# Reading an antibody interface with HypA

The starting design is an antibody Fv set against HypA, a hydrogenase maturation nickel metallochaperone from Candidatus Desantisbacteria. All structures and outcomes here are computed, and none has been tested by experiment.

Target sequence: MHEIGIAKGILKKALELATSSKKSKKVIKIKVKAGIGEMIIGDSLQFAFSRLAKGTAAAGAEIELEEFEGVGISIESVELEE

Starting design: VH: QVQLVQSGAEVKKPGSSVKVSCKASGGSFSKSLISWVRQAPGQGLEWMGWINTSNGRTNYAQKFQGRVIITADESSNTAYMELNSLKSEDTAVYYCAKHQLENDGFHDYYHTLALDIWGQGTMVTVSS VL: DIVLTQTPLSLPVSLGDQASISCRSSQSLKHSNGNDLLHWYLQKPGQSPKLLIYKVSNRFSGVPDRFSGSGSGTDFTLKISRVEAEDLGVYFCSQLLRRLRTTFGAGTKLELK

Backbone model:
């Protein structure tokens, strides 16, 4: 599944950002910007992410997907629980 | 410098299929957006669809949905366009072309722009 | 789908003339980032199309400065200040704004009188 590979990359990066904050905080929301040329299905991405994130600091985190006329995927922000 | 080299001309009967190849040379085919565009004799340009070579995903023009299959083989730097159920009105030159990608210098994504590199074209003639 | 209407469809010229080609879009081509995603190609006889101008006014590498593009929103113009023999052929405008779905104008044939 195309979205599984993307979700793995998002999870890895989000956990890196969460640990670099020097706080053991839970990831709540991940804002992702993705080109339409990636052909990402938002619900499939969320589903794949939720399964991969079980047992991590990102368990239950919401993926907020913003699309644009292009290619590529970037994490724009990670919201952490206080 | 990337060049796109297409397979040779084909003569087909109505109802058959054709598969045209488009090989990239002088550079990488990975992380590219490749469109297929056709031109019937004496006519304008008609976009058929594109493929994202990094993930194999495609988007087809509605007119060709269900008849066109665009694929890519990253290991051979080759994209393919297959058109099924051929009719005489499918007689055309078929081009592959690569989109420009523009980065803002800050993010890991690219805006997609014009077709800057075109293959030489492949004539497909459909006649009985 | 976004329809591009080119005028004229045929443009007879003498060498050295100024030429002007219009492309009108059925919808605004302005992207939310402020750019208009309108491009121009030239197809010389017996050749593949070649990119001339992207994003309205940016000349592609190797394109002479006698070519210029202008316009915004729905109305766009390609100008050639002094037509040379190598400029003869068919000019197409193109867009890919929504969902990266490309459409082309019908073309304008630049030809000798």
């Amino acid at each position: 599944m195309h979205e599984i590979g993307i979700a793995k990359g998002i999870l890895k990066k989000a956990l890196e950002l969460a640990t670099s904050s020097k706080k053991s905080k839970k990831v709540i929301k991940i804002k992702v910007k993705a080109g339409i040329g990636e052909m990402i299905i938002g619900d499939s991405l969320q589903f794949a992410f939720s399964r991969l994130a079980k047992g991590t600091a990102a368990a239950g985190a919401e993926i907020e997907l913003e699309e644009f006329e292009g290619v590529g995927i970037s994490i724009e922000s990670v919201e952490l629980e206080e | 410098q990337v060049q796109l080299v297409q397979s040779g001309a084909e003569v087909k009967k109505p109802g058959s299929s054709v598969k045209v190849s488009c090989k990239a040379s002088g550079g990488s085919f990975s992380k590219s957006l490749i469109s297929w565009v056709r031109q019937a004799p004496g006519q304008g340009l008609e976009w058929m669809g594109w493929i994202n070579t990094s993930n194999g995903r495609t988007n087809y023009a509605q007119k060709f949905q269900g008849r066109v299959i665009i694929t890519a083989d990253e290991s051979s730097n080759t994209a393919y366009m297959e058109l099924n159920s051929l009719k005489s009105e499918d007689t055309a030159v078929y081009y592959c072309a690569k989109h420009q990608l523009e980065n803002d210098g800050f993010h890991d994504y690219y805006h997609t722009l014009a077709l800057d590199i075109w293959g030489q074209g492949t004539m497909v003639t459909v006649s009985s | 789908d976004i329809v591009l209407t080119q005028t004229p469809l045929s443009l007879p010229v003498s060498l050295g003339d100024q030429a002007s080609i219009s492309c009108r879009s059925s919808q605004s081509l302005k992207h939310s980032n402020g750019n208009d995603l309108l491009h121009w190609y030239l197809q010389k006889p017996g050749q593949s199309p070649k990119l001339l101008i992207y994003k309205v006014s940016n000349r592609f590498s190797g394109v002479p400065d006698r070519f210029s593009g202008s316009g915004s929103g729905t109305d766009f113009t390609l100008k050639i200040s002094r037509v040379e023999a190598e400029d003869l052929g068919v000019y197409f405008c193109s867009q890919l704004l929504r969902r990266l779905r490309t459409t082309f104008g019908a073309g304008t044939k630049l030809e000798l009188k």

Antibody residues carry H: for the heavy chain or L: for the light chain and are numbered sequentially along each. Residues without a prefix belong to the target.

CDR-H3 lies along the target from Phe68 to Ser74, making backbone hydrogen bonds to Glu69 and Val71. CDR-H2 covers His2, Glu3 and Gly37 to Met39, while the light chain meets Ile36, Glu69 and Gly70. Each design is compared with the template, the best design so far.

## H:R57V

Does H:R57V improve predicted binding?

Result: No, it is roughly neutral. In CDR-H2, H:Arg57 forms a salt bridge with Glu3 and rests against His2 and Met39. Valine keeps only Met39, and H:Asn55 loses its hydrogen bond to the Glu38 backbone. These polar contacts appear dispensable.

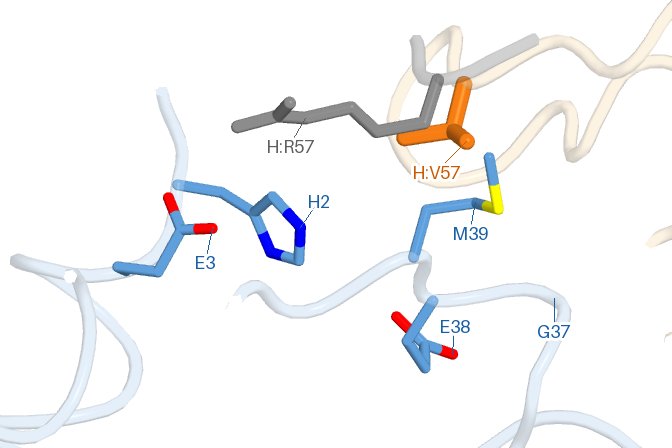
H:R57V near His2, Glu3 and Met39, with the old side chain gray, the new one orange and target residues blue. Each close-up shows one of several predicted models, with close polar atoms joined by dashes; some don't hold up in repeat predictions, and the text doesn't count them.

## H:Y109P

Is H:Y109P predicted to be favourable or unfavourable?

Result: Unfavourable. H:Tyr109, in CDR-H3, lies against Lys33, Phe68, Gly72 and Ser74, whereas proline cannot be placed reliably. Its rigid ring may distort the loop beside the backbone bond to Val71.

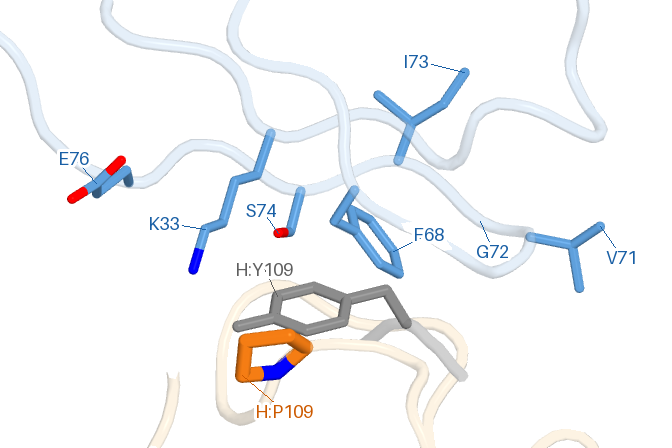
H:Y109P with Lys33, Phe68, Gly72 and Ser74.

## H:Y109R

Would the modelled grip loosen with H:Y109R?

Result: No, it stays about the same. Arginine keeps Lys33 and Phe68, gives up Gly72, hydrogen-bonds to Ser74 and forms a salt bridge with Glu76. H:Asp108 also gains a backbone bond to Ile73. Bringing a positive charge close to Lys33 may cancel these gains.

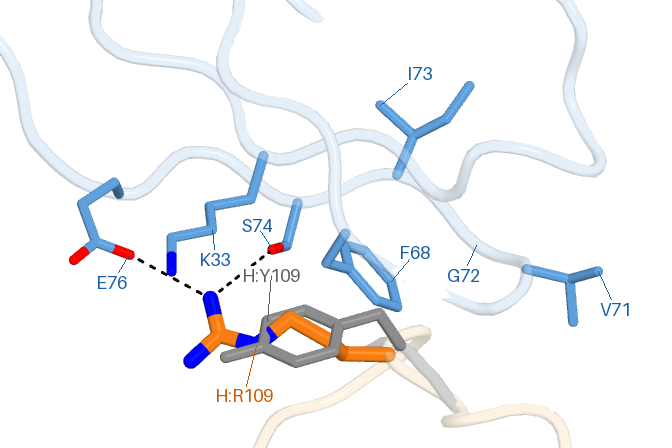
H:Y109R with Lys33, Phe68, Ser74 and Glu76.

## H:D108E

Does H:D108E improve predicted binding?

Result: No, it makes little difference. The CDR-H3 aspartate only grazes Gly72 and Ile73, and the longer glutamate does likewise, finding no new partner.

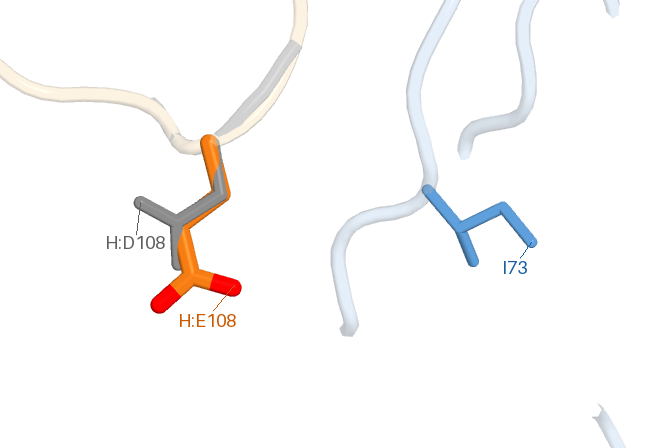
H:D108E beside Ile73.

## L:R99W

Is L:R99W expected to help or hinder binding?

Result: Neither; it looks neutral. L:Arg99, in CDR-L3, brushes Ile36 and Glu69. Tryptophan settles against Ile36, a reasonable hydrophobic pairing that brings no clear benefit.

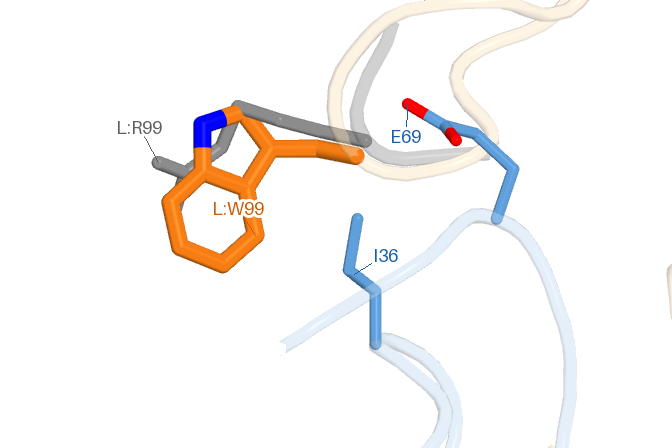
L:R99W with Ile36 and Glu69.

## L:H31N

Would the modelled grip loosen with L:H31N?

Result: No, it tightens, and this design becomes the template. Histidine and asparagine both sit against Glu69 from CDR-L1, but now L:Leu37 reaches that glutamate too. The smaller side chain may let the light chain close around it.

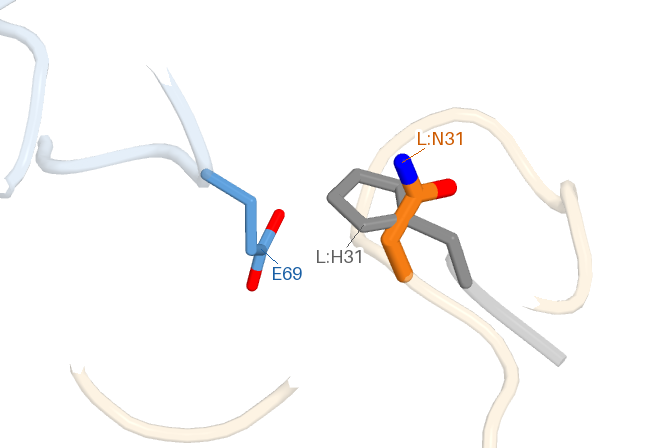
L:H31N beside Glu69.

## H:Y110R

Does H:Y110R improve predicted binding?

Result: No, it makes it worse. H:Tyr110, in CDR-H3, both packs against Val71 and bonds to it backbone to backbone. Arginine keeps only the hydrogen bond, so the lost hydrophobic contact is a plausible cause.

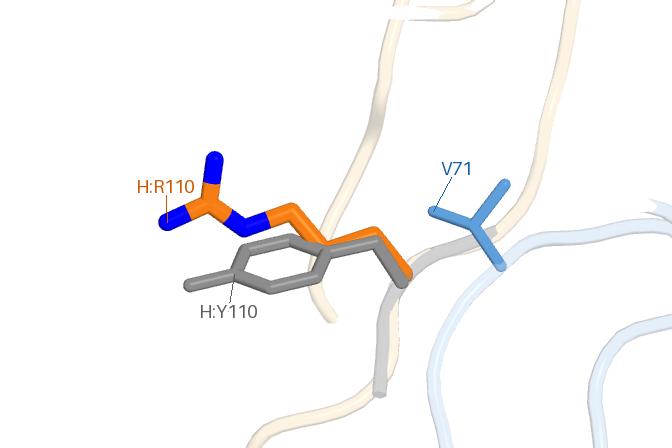
H:Y110R beside Val71.

## H:Y109L

Is H:Y109L predicted to be favourable or unfavourable?

Result: Favourable, and the mutation joins the template. Leucine retains tyrosine's contacts with Lys33, Phe68, Gly72 and Ser74 and adds Ile73. A compact, branched hydrophobe seems to fit these strands more closely than a flat ring, without arginine's charge.

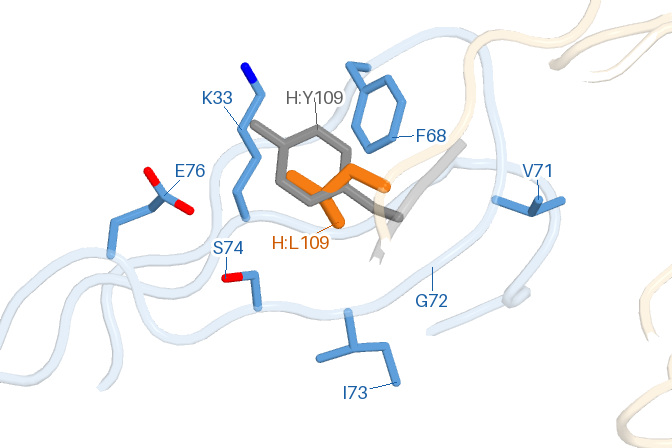
H:Y109L with Lys33, Phe68, Gly72, Ile73 and Ser74.

## L:N31Y

Would the modelled grip loosen with L:N31Y?

Result: Yes, it loosens. Tyrosine still touches Glu69 and adds a hydrogen bond to its backbone, while the backbones of L:Arg99 and L:Leu100 also bond to that residue. However, L:Leu37 and L:Leu97 lose their packing against it. As with histidine, a ring may crowd this site, and the extra bonds do not compensate.

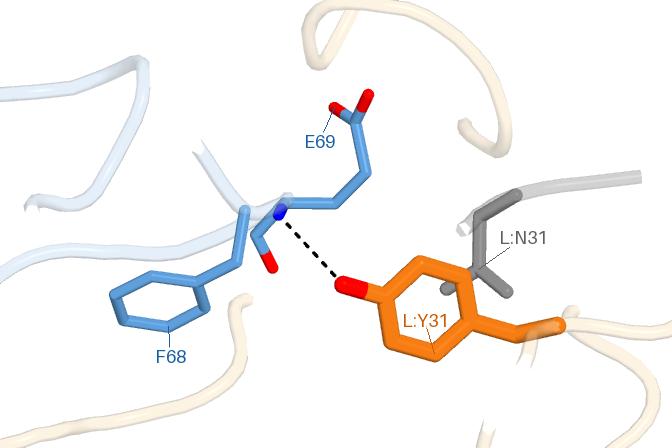
L:N31Y with Phe68 and Glu69.

## H:T112V

Does H:T112V improve predicted binding?

Result: Yes, and it is carried into the template. Valine preserves threonine's backbone bond from CDR-H3 to Glu69 and adds packing on Gly70. Swapping a hydroxyl for a methyl barely changes the shape, so a nonpolar surface probably suits this glycine better.

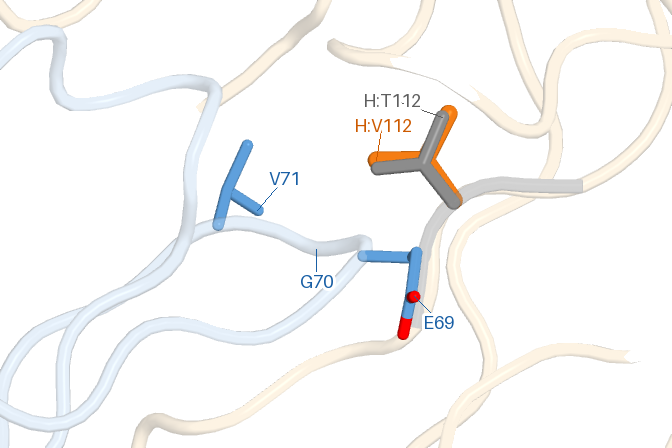
H:T112V with Glu69, Gly70 and Val71.

## H:L109Y

Is H:L109Y expected to help or hinder binding?

Result: It is predicted to hinder it. Restoring tyrosine removes the Ile73 contact, although H:Tyr110 recovers packing on Val71 that the template has lost. The reversal supports leucine as the better fit.

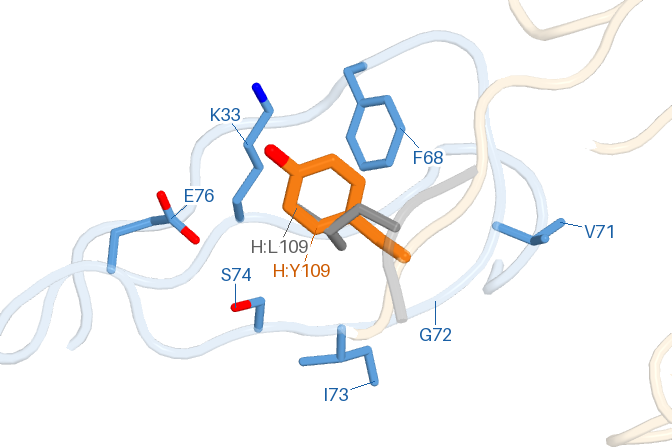
H:L109Y with Lys33, Phe68, Gly72, Ile73 and Ser74.

## H:D108N

Would the modelled grip loosen with H:D108N?

Result: No, it holds about steady. Aspartate and asparagine both skim Val71, Gly72 and Ile73. Neither charge nor length seems to matter much at this peripheral position.

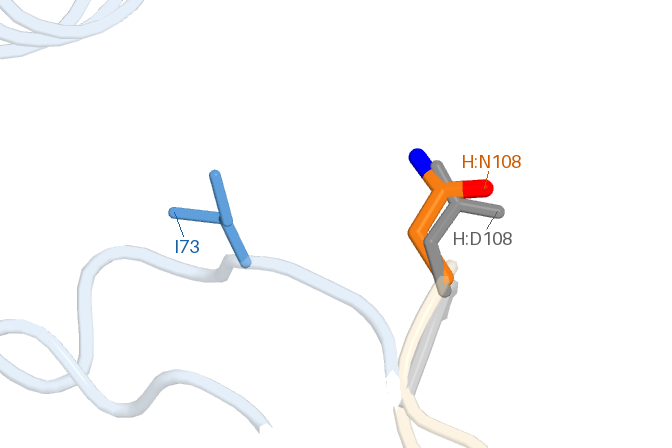
H:D108N beside Ile73.

## L:S32K

Does L:S32K improve predicted binding?

Result: No, it is roughly neutral. The CDR-L1 serine hydrogen-bonds to Glu69; lysine gives that up and only just reaches Glu67. Despite the acidic surroundings, it forms no salt bridge.

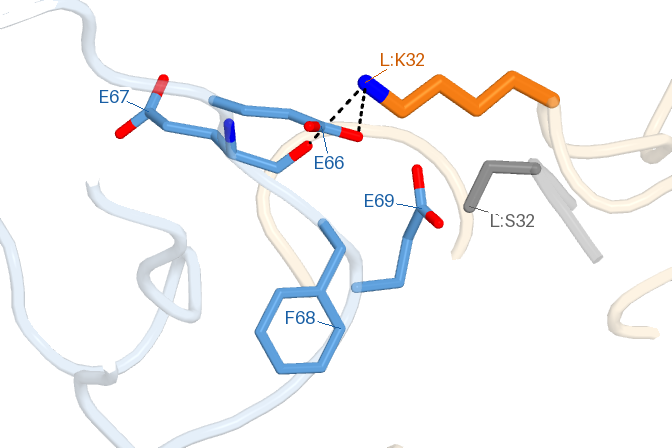
L:S32K with Glu66, Glu67, Phe68 and Glu69.

## H:Y110R on the current template

Is H:Y110R predicted to be favourable or unfavourable in this setting?

Result: Neither; it looks neutral. In this template tyrosine contributes only the backbone bond to Val71, which arginine keeps. With no packing left to lose, the earlier penalty may no longer apply.

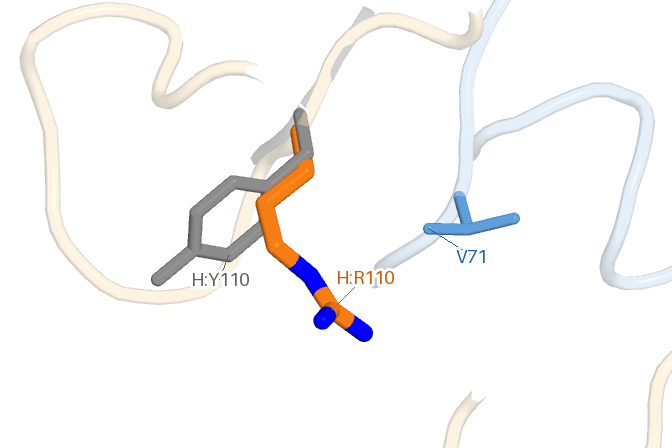
H:Y110R beside Val71.

## H:D104Y

Would the modelled grip loosen with H:D104Y?

Result: No, it stays much the same. H:Asp104, in CDR-H3, has no lasting contact with the target. Tyrosine lies against Lys33 and Phe68 and hydrogen-bonds to the lysine. Why this brings no gain is unclear.

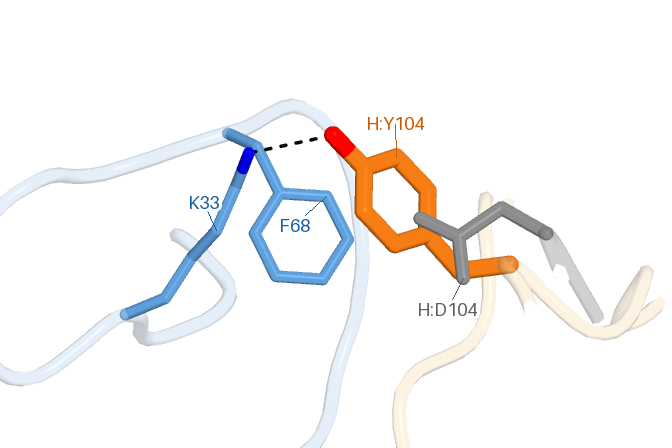
H:D104Y with Lys33 and Phe68.

## H:Y110V

Does H:Y110V improve predicted binding?

Result: No, it makes it far worse. The backbone bond to Val71 survives, but H:Leu101 loses its packing on that residue. Tyrosine and arginine are both long and may support the CDR-H3 loop in a way that short, branched valine cannot.

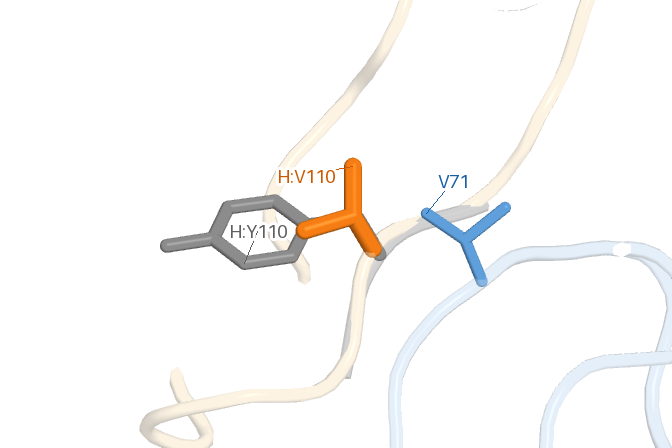
H:Y110V beside Val71.

## The resulting design

The best design is L:H31N+H:Y109L+H:T112V. It is predicted to bind far better than the start, with moderate confidence in the modelled interface.

Final sequence: VH: QVQLVQSGAEVKKPGSSVKVSCKASGGSFSKSLISWVRQAPGQGLEWMGWINTSNGRTNYAQKFQGRVIITADESSNTAYMELNSLKSEDTAVYYCAKHQLENDGFHDLYHVLALDIWGQGTMVTVSS VL: DIVLTQTPLSLPVSLGDQASISCRSSQSLKNSNGNDLLHWYLQKPGQSPKLLIYKVSNRFSGVPDRFSGSGSGTDFTLKISRVEAEDLGVYFCSQLLRRLRTTFGAGTKLELK

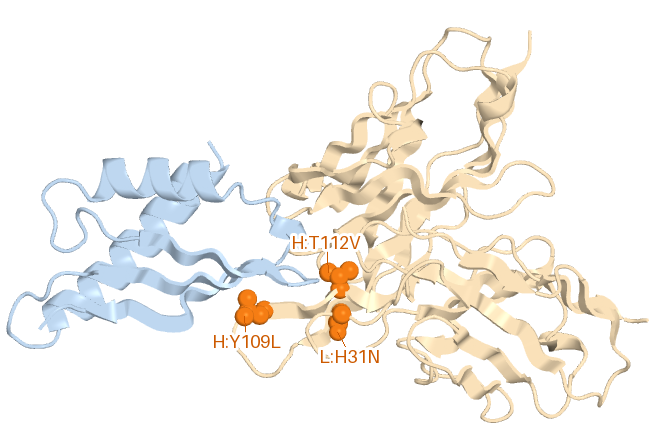
The whole final complex, with the target pale blue, the binder pale orange and side chains that differ from the start as orange spheres.

## What HypA wants from a binder

The predictions favour a close fit along Phe68 to Ser74, with backbone bonds from H:Tyr110 to Val71 and from H:Val112 to Glu69. They prefer compact nonpolar side chains on either side: leucine at H:109, reaching Ile73, and valine at H:112, covering Gly70. Position H:110 appears to need a large residue, with tyrosine the safest tried and H:Leu101 remaining against Val71.

Around Glu69, they favour a small polar asparagine at L:31, leaving room for L:Leu37 and L:Leu97. H:Trp50, H:Asn52 and H:Asn55 hold the Gly37 to Met39 patch, and H:His111 and L:Leu100 add packing, though none of these was varied.

The models argue against proline at H:109, valine at H:110 and histidine or tyrosine at L:31. The substitutions tried at H:57, H:104, H:108, L:32 and L:99 change little. On this surface, extra hydrogen bonds and salt bridges do not in themselves improve predicted binding; the gains accompany closer packing from modestly sized side chains.